The target was D-aminoacyl-tRNA deacylase, an enzyme that removes D-amino acids mistakenly attached to tRNA. The site on it combined a largely hydrophobic sheet surface, an exposed strand edge and a neighbouring polar loop.

The target sequence: MIALLQRVNFADITVDGSCIASMKNGVLAFIAFEKGDTAEKSRRMLDRILKYRIFSDSEGKMNLNVNEAGGNLMLVSQFTLAADTDRGNRPSFDPAMPPQEARQMYDELVAYARSVKPGVQTGEFAADMKIRLENDGPVTISLHI

The starting design, a 78-residue minibinder: GSNFLIPKNPEKFIEIMRQAMQKARRMAEARGIDLKGKEYVIIYSPEKNALIAIVEVNGEKLRLEVFNAEELAKLEAQ

In silico complex, binder last:
Amino acid sequence: MIALLQRVNFADITVDGSCIASMKNGVLAFIAFEKGDTAEKSRRMLDRILKYRIFSDSEGKMNLNVNEAGGNLMLVSQFTLAADTDRGNRPSFDPAMPPQEARQMYDELVAYARSVKPGVQTGEFAADMKIRLENDGPVTISLHI
Amino acid sequence: GSNFLIPKNPEKFIEIMRQAMQKARRMAEARGIDLKGKEYVIIYSPEKNALIAIVEVNGEKLRLEVFNAEELAKLEAQ
């Protein structure tokens, strides 16, 4: 399972001309499921995302997690993170969880996320999402579990 | 500046980090470490202006400099 995290001043998602998700400052998390990923691993990933210390405290040190900083969380499904290009120029998605299974895993992850952090914003699985964001510094983290 | 800049376009960011994960696997493999099924993280180090993979092997943390500043600049220019 893969997650890419960005600290943002804002993010929003538009699908077919309609805004479906919007948040001010927080964490934007791109999520990909791989074959063999479990719901337990998915919940463990969410817990790690929420605990990662990427926000500055009053002394300017990155000692705060998103909840301690009063920030928001937006989850976006991004299956291309599981792409493999070691075998040629064209990406292979063989490591990626099949779409029907990944949709179920994503829905369960969102439900869990909302149970532990109210107000979590989400994209639409497999939609043509137009994402707008303002990055808040060069803080980026890739988590692979 | 000289620091890694995260693009506003999330597709570019995703591609750079995907390539970083693949290179981390190759670098670990060269050391006899198979990262398939292992937990690891890739972070941006502002101090080194580099992407660093951190992998736990036999209770030790291995730090791999996956992309330095020059390599990051080339990836961003593509």
């Amino acid at each position: 399972m893969i997650a890419l995290l960005q600290r943002v001043n804002f993010a929003d998602i538009t699908v077919d001309g309609s805004c479906i998700a919007s948040m001010k400052n927080g964490v934007l998390a791109f999520i990909a499921f791989e074959k063999g990923d479990t719901a337990e691993k998915s919940r463990r990933m969410l817990d790690r995302i929420l605990k990662y210390r990427i926000f500055s405290d009053s002394e300017g040190k990155m000692n705060l997690n998103v909840n301690e900083a009063g920030g928001n969380l937006m989850l976006v499904s991004q299956f291309t993170l599981a792409a493999d290009t070691d075998r040629g120029n064209r990406p292979s998605f063989d490591p990626a969880m099949p779409p029907q299974e990944a949709r179920q895993m994503y829905d369960e992850l969102v439900a869990y996320a909302r149970s532990v952090k109210p107000g979590v914003q989400t994209g639409e699985f497999a939609a043509d999402m137009k994402i707008r964001l303002e990055n808040d510094g060069p803080v980026t983290i890739s988590l692979h579990i | 500046g000289s620091n890694f800049l995260i693009p506003k376009n999330p597709e570019k960011f995703i591609e750079i980090m995907r390539q970083a994960m693949q290179k981390a696997r190759r670098m670990a493999e060269a050391r006899g470490i198979d990262l398939k099924g292992k937990e690891y993280v890739i972070i941006y180090s502002p101090e080194k202006n580099a992407l660093i993979a951190i992998v736990e092997v036999n209770g030790e943390k291995l730090r791999l400099e996956v992309f330095n500043a020059e390599e990051l600049a080339k990836l961003e220019a593509q």

The binder laid its first helix across the sheet, around target L4 and F30, reaching the loop at target D84 to D86. Its first strand paired with the target's edge strand at S142 and H144. Each variant was built on the best design so far, the current lead, and compared with it. All structures and changes in binding were computed, and none was measured.

## Variant 1

The binder bearing I42→R was predicted to stick to the target far worse than the starting design. I42, in the binder's first strand, had made a backbone hydrogen bond with target S142. With arginine, the model found no reliable placement for the binder. Arginine offers the same backbone groups, so its long, charged side chain may have disturbed the fold or the strand pairing.

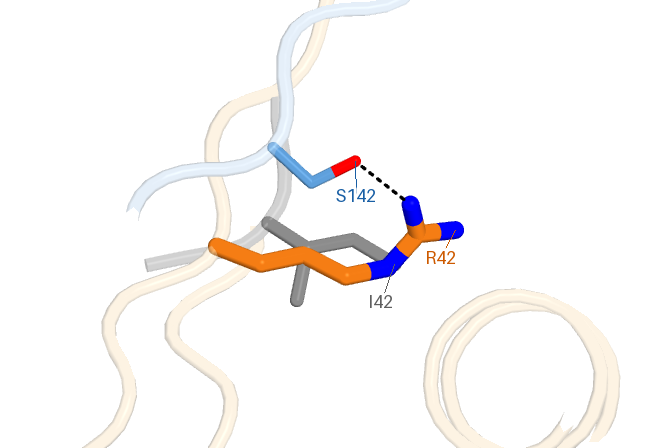
I42→R beside target S142, with the old side chain gray, the new one orange and target residues blue. The close-ups each come from a single predicted structure, whose polar contacts are dashed; a bond that most other predictions lack is treated as absent in the text.

## Variant 2

The predicted effect of I6→K/F13→M was much stronger binding, and this became the current lead. In the binder's opening loop, K6 gave up isoleucine's contacts with target N135 and P138. In the first helix, M13 kept phenylalanine's contacts with target L4, Q6 and T140 and added F30. Binder P10 also gained target I131, and binder M21 gained target L81 and H144. Flexible methionine may have let the helix settle more closely, though neither mutation was tested alone.

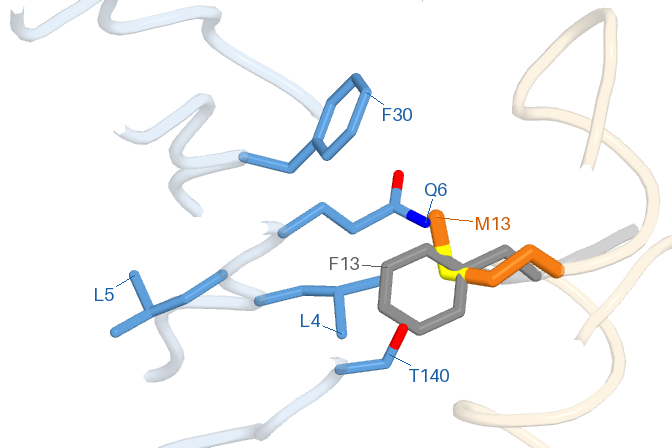
F13→M among target L4, Q6, F30 and T140.

## Variant 3

With K38→R/E39→D, predicted binding held, and the lead stayed. Both sat in the loop before the binder's first strand. Residue 38 only grazed target H144 either way, while D39 preserved glutamate's salt bridges to target R44 and R48 and its contact with I145. The shorter acid apparently still reached this basic patch.

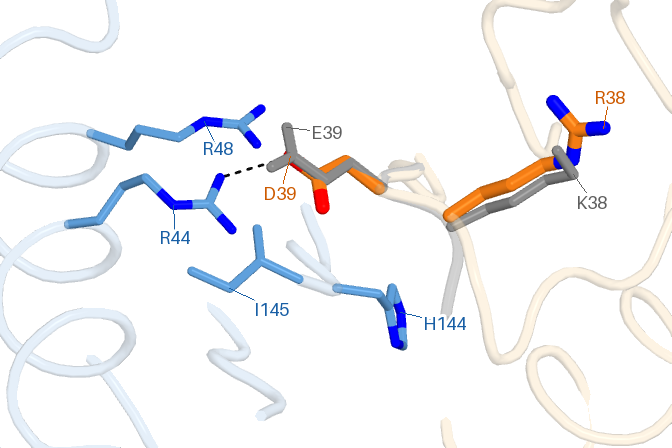
K38→R/E39→D near target R44, R48, H144 and I145.

## Variant 4

The K8→E binder was expected to stick about as well as the current lead, and was not kept. Lysine and glutamate alike only brushed target I131, R132 and L133 from the opening loop. Despite the nearby arginine, reversing the charge seemed to matter little at such a loose contact.

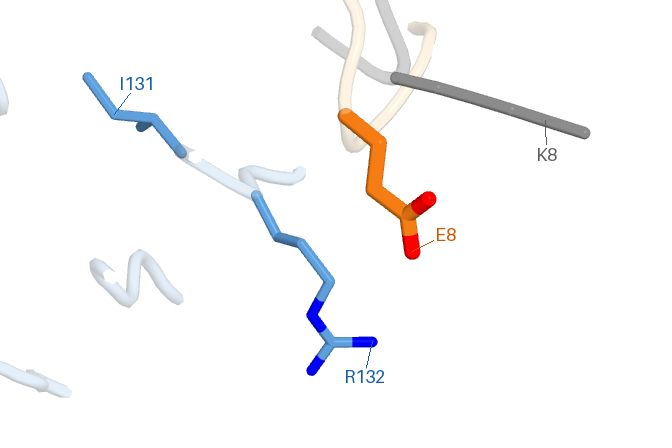
K8→E near target I131 and R132, with the old binder laid onto the new pose.

## Variant 5

L5→E/R25→N left modelled binding neither stronger nor weaker, so the lead stood. In the opening loop, E5 rested against target P138 as leucine had. In the first helix, N25 lost arginine's salt bridge to target E34, suggesting that this ion pair was dispensable.

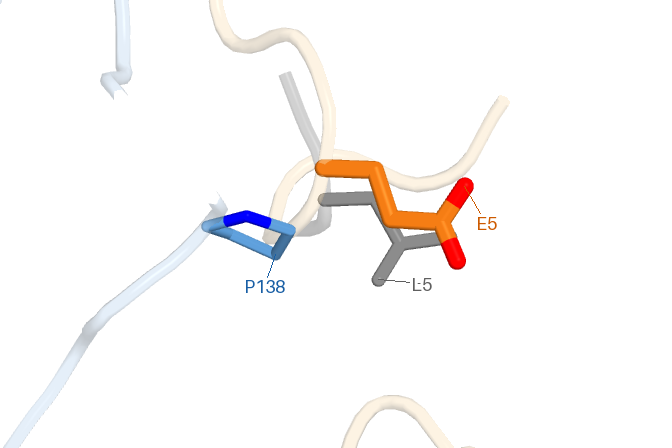
L5→E against target P138.

## Variant 6

For Q22→S, the prediction was that binding held, and the lead was unchanged. From the first helix, glutamine had hydrogen-bonded to the backbone of target A83 and lain against D84 and D86. Serine bonded to D86 instead, while binder R18 lost its hydrogen bond to target T85. This polar loop seemed to accept alternative partners.

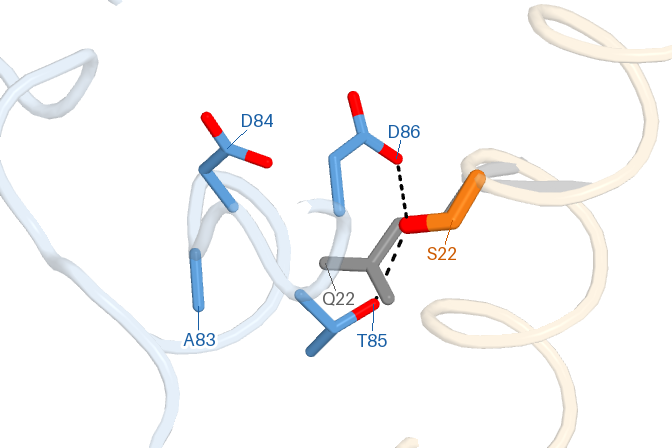
Q22→S beside target A83, D84, T85 and D86.

## Variant 7

The binder bearing I14→V/R26→Y was predicted to stick far worse than the current lead. Both changes lay in the first helix. V14 still touched target F30, Q78 and L81, while Y26 replaced a salt bridge to target D86 with a hydrogen bond. Binder P10 lost target F30, and binder M21 lost target H144. A smaller side chain at 14, the missing charge at 26, or both could have loosened the helix.

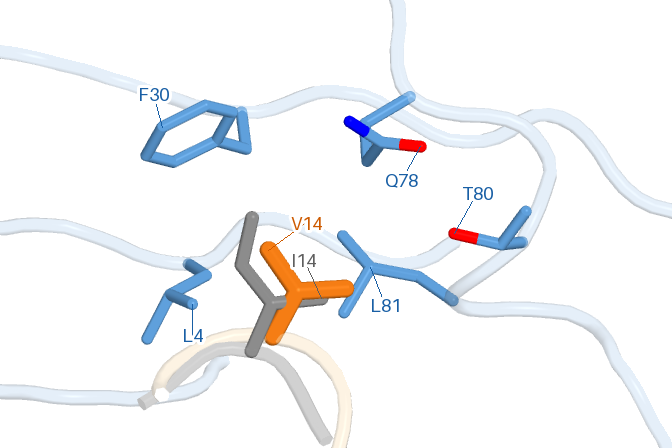
I14→V among target L4, F30, Q78, T80 and L81.

## Variant 8

The expected effect of K8→H was no real change in binding, and the lead remained. Lysine had skimmed target I131, R132 and L133, whereas histidine skimmed only L133. As with glutamate, the side chain at this loop position appeared to contribute little.

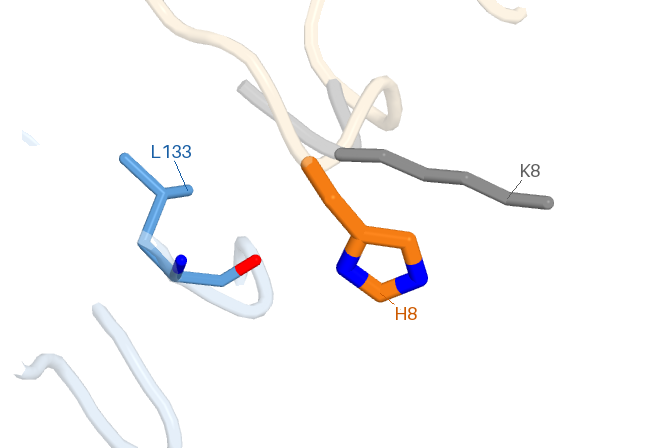
K8→H near target L133.

## Variant 9

With P10→I/R18→Y, both in the first helix, computed binding worsened sharply. I10 kept proline's contacts with target F30 and L133 but lost I131. Y18 added contacts with target I2 and A82, and traded arginine's hydrogen bond to T85 for one to the A83 backbone. Meanwhile, binder M21 lost target L81, and binder R26 lost its salt bridge to target D86. The new side chains may have shifted the helix, but their effects could not be separated.

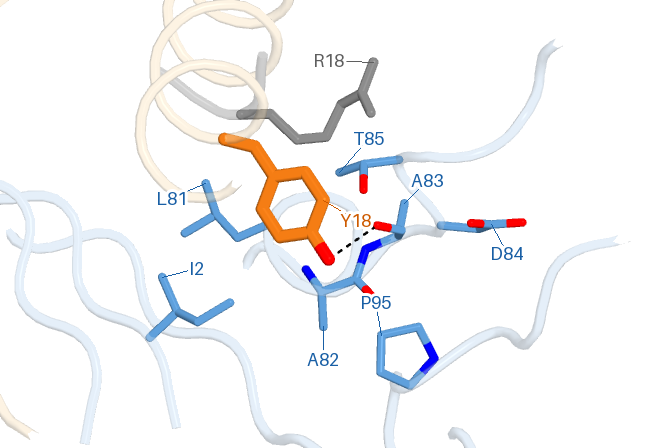
R18→Y among target I2, L81, A82, A83 and T85.

## Variant 10

The Y44→M binder was expected to stick less well than the current lead. Methionine preserved this strand position's backbone hydrogen bond with target T140 but lost tyrosine's contact with P138, and binder R18 lost its bond to target T85. Aromatic rings stack well against proline, so the missing ring was a plausible cause.

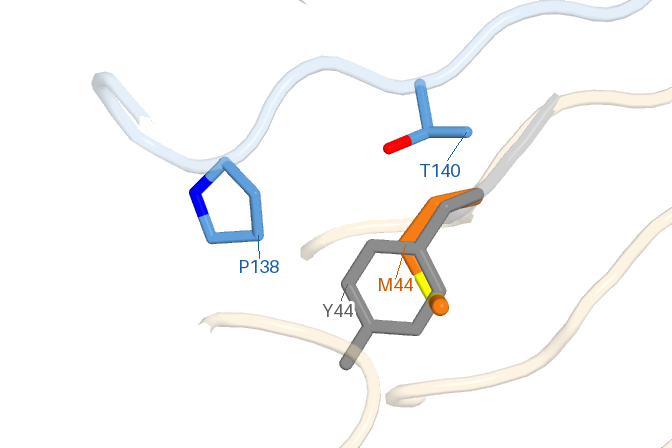
Y44→M beside target P138 and T140.

## Variant 11

I14→W/Q22→K made predicted binding much weaker. In the lead's first helix, I14 had nestled against target F30, Q78 and L81, and Q22 had met the target loop at A83, D84 and D86. The variant could not be placed with confidence, leaving no new contacts to read. Tryptophan may have been too bulky, although this pair alone could not establish that.

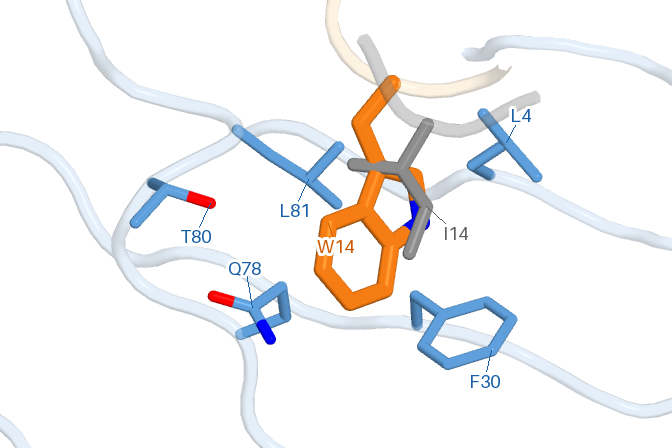
I14→W with target L4, F30, Q78, T80 and L81.

## Variant 12

With Q22→K alone, modelled binding held, and the lead stayed. Lysine replaced glutamine's contacts with salt bridges to target D84 and D86, but binder R26 lost its own bridge to D86, perhaps cancelling the gain. Because lysine was tolerated here, tryptophan at 14 became the likely cause of the previous variant's decline.

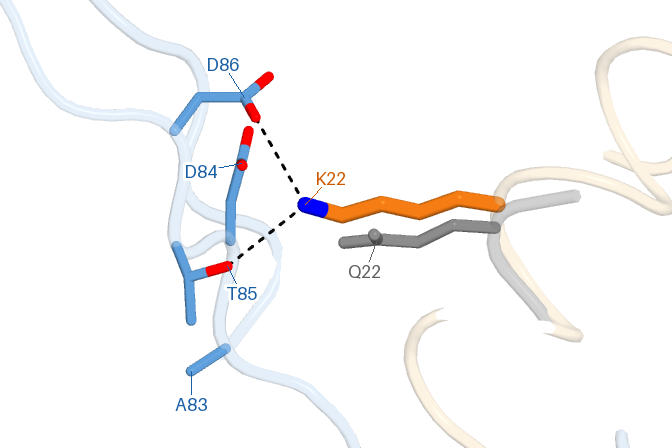
Q22→K beside target A83, D84, T85 and D86.

## Variant 13

The binder bearing P7→W/I14→N was predicted to stick far worse than the current lead, and no dependable complex emerged. P7, in the opening loop, had lain only lightly against target Q6, L133 and N135. Polar asparagine at 14 probably suited the greasy surface of target F30 and L81 poorly, but replacing the loop's rigid proline could also have contributed.

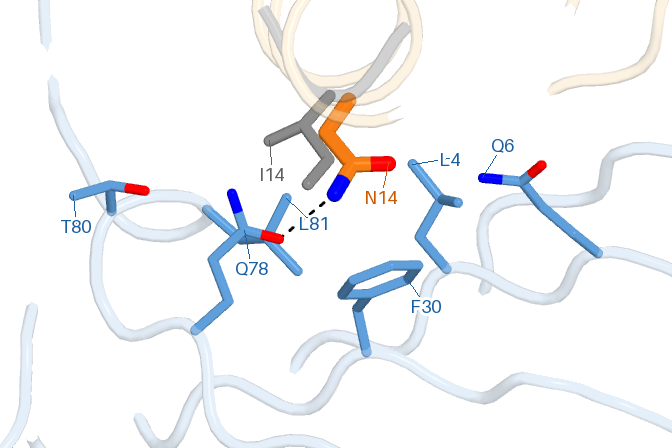
I14→N with target L4, Q6, F30, Q78 and L81.

## Variant 14

The predicted effect of R26→G/Y40→H was weaker binding. G26 lost the salt bridge to target D86, and glycine also tends to destabilise helices. In the strand, H40 kept its backbone pairing and contact with target H144 but lost tyrosine's additional hydrogen bond to it. Binder M21 also parted from that histidine. Either mutation could have been responsible.

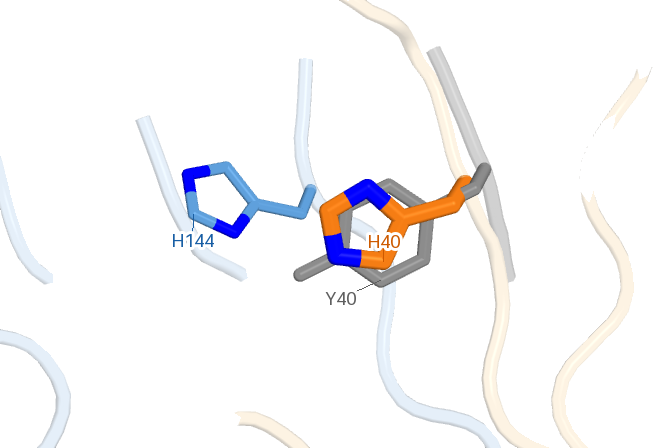
Y40→H against target H144.

## Variant 15

For K23→R/E76→L, computed binding worsened greatly. Neither position, in the binder's first and second helices respectively, made a lasting target contact before or after. Binder P10 lost target F30 and I131, and binder M21 lost target L81, but the contacts did not explain how these mutations brought that about.

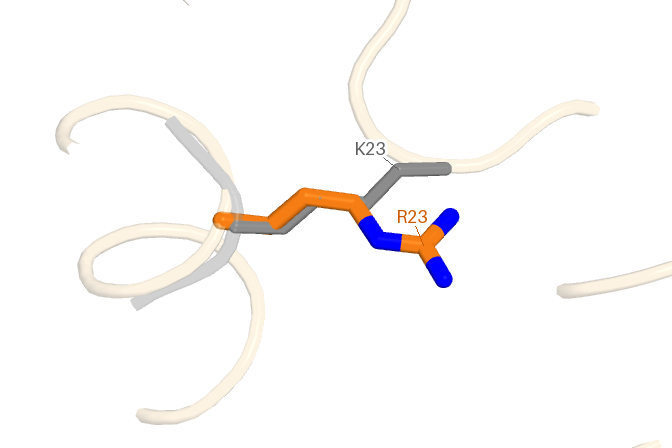
K23→R, with no target residue close enough to be drawn.

## Variant 16

The I43→F binder was expected to stick as well as the current lead, and was not adopted. Phenylalanine leaned on target I141 just as isoleucine had. This strand position seemed to have room for a larger hydrophobic group without profiting from it.

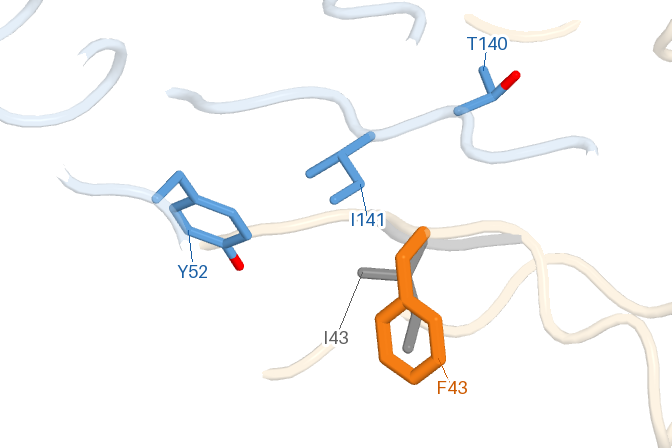
I43→F near target Y52, T140 and I141.

## Variant 17

P10→F/R26→Y made predicted binding far weaker. At the start of the first helix, F10 retained target F30 but lost proline's contacts with I131 and L133. Y26 again exchanged the salt bridge to target D86 for a hydrogen bond. Compact proline may have fitted its patch better than a larger residue, though the change at 26 clouded that inference.

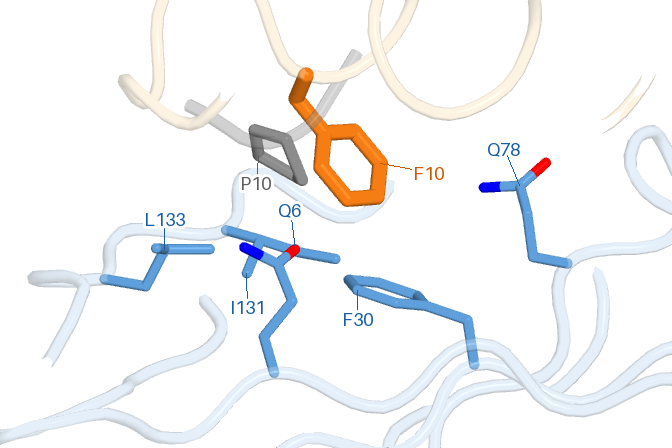
P10→F among target Q6, F30, Q78, I131 and L133.

## Variant 18

With M21→I, modelled binding improved, and this became the current lead. Isoleucine, in the first helix, kept methionine's contacts with target I2 and H144 but released L81. Binder M17 took up L81, and binder R18 gained target T80. The shorter, branched side chain may have let its neighbours fit more snugly.

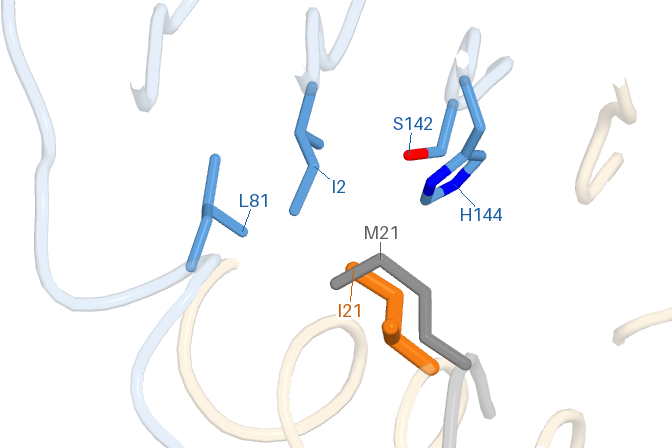
M21→I among target I2, L81, S142 and H144.

## Variant 19

The binder bearing Y40→W was predicted to stick as well as the new lead, which was retained. Tryptophan kept the backbone pairing and contact with target H144 while losing tyrosine's additional hydrogen bond. That bond therefore seemed dispensable, at least with a large ring in place.

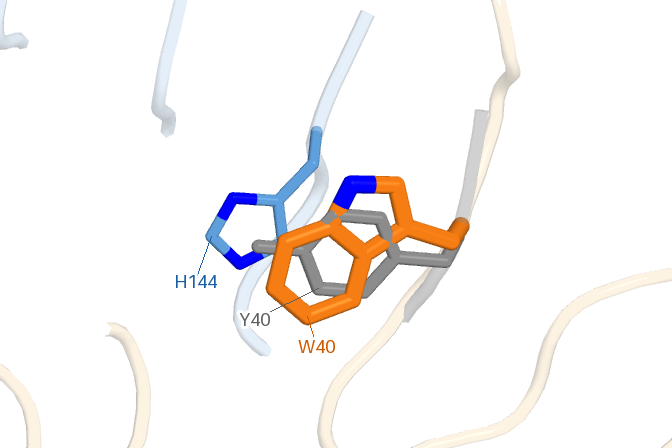
Y40→W against target H144.

## The resulting design

The best design overall carried I6→K/F13→M/M21→I. It had a confidently modelled interface and was predicted to bind far better than the start.

Its sequence: GSNFLKPKNPEKMIEIMRQAIQKARRMAEARGIDLKGKEYVIIYSPEKNALIAIVEVNGEKLRLEVFNAEELAKLEAQ

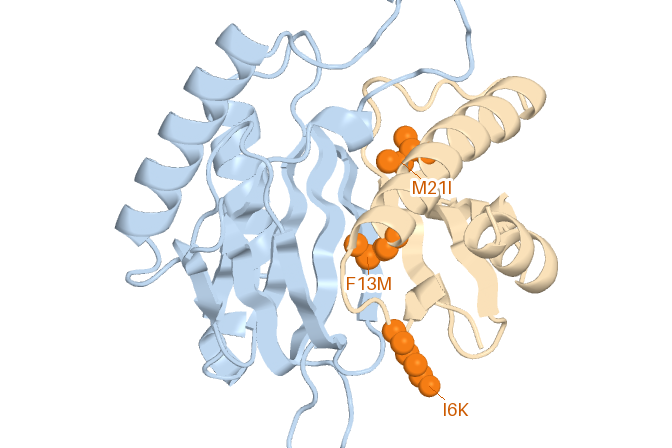
The final complex, with the target pale blue, the binder pale orange and side chains that differ from the start as orange spheres.

The predictions favored a closely fitting hydrophobic helix face over target I2, L4, F30, L81 and I131. On the binder, that meant proline at 10, methionine at 13 (introduced with lysine at 6), isoleucine at 14, methionine at 17 and isoleucine at 21. Every variant altering 10 or 14 fared far worse, although each carried a second mutation.

They also favored a binder strand, residues 40 to 44, paired with target T140, S142 and H144. It worked with a large aromatic at 40, isoleucine at 42, a hydrophobic residue at 43 and tyrosine at 44. Around this core, the preferred designs kept an acid at 39 facing target R44 and R48, and arginines at 18 and 26 facing target T85 and D86, though those charges were never removed in isolation. Binder positions 5, 8, 22 and 25 tolerated the changes tried.

The predictions argued against arginine at 42, losing the ring at 44 and, less certainly, resizing 10 or 14, making 14 polar or removing the arginine at 26. They also cautioned against assuming that positions away from the interface, such as 23 and 76, were free to change.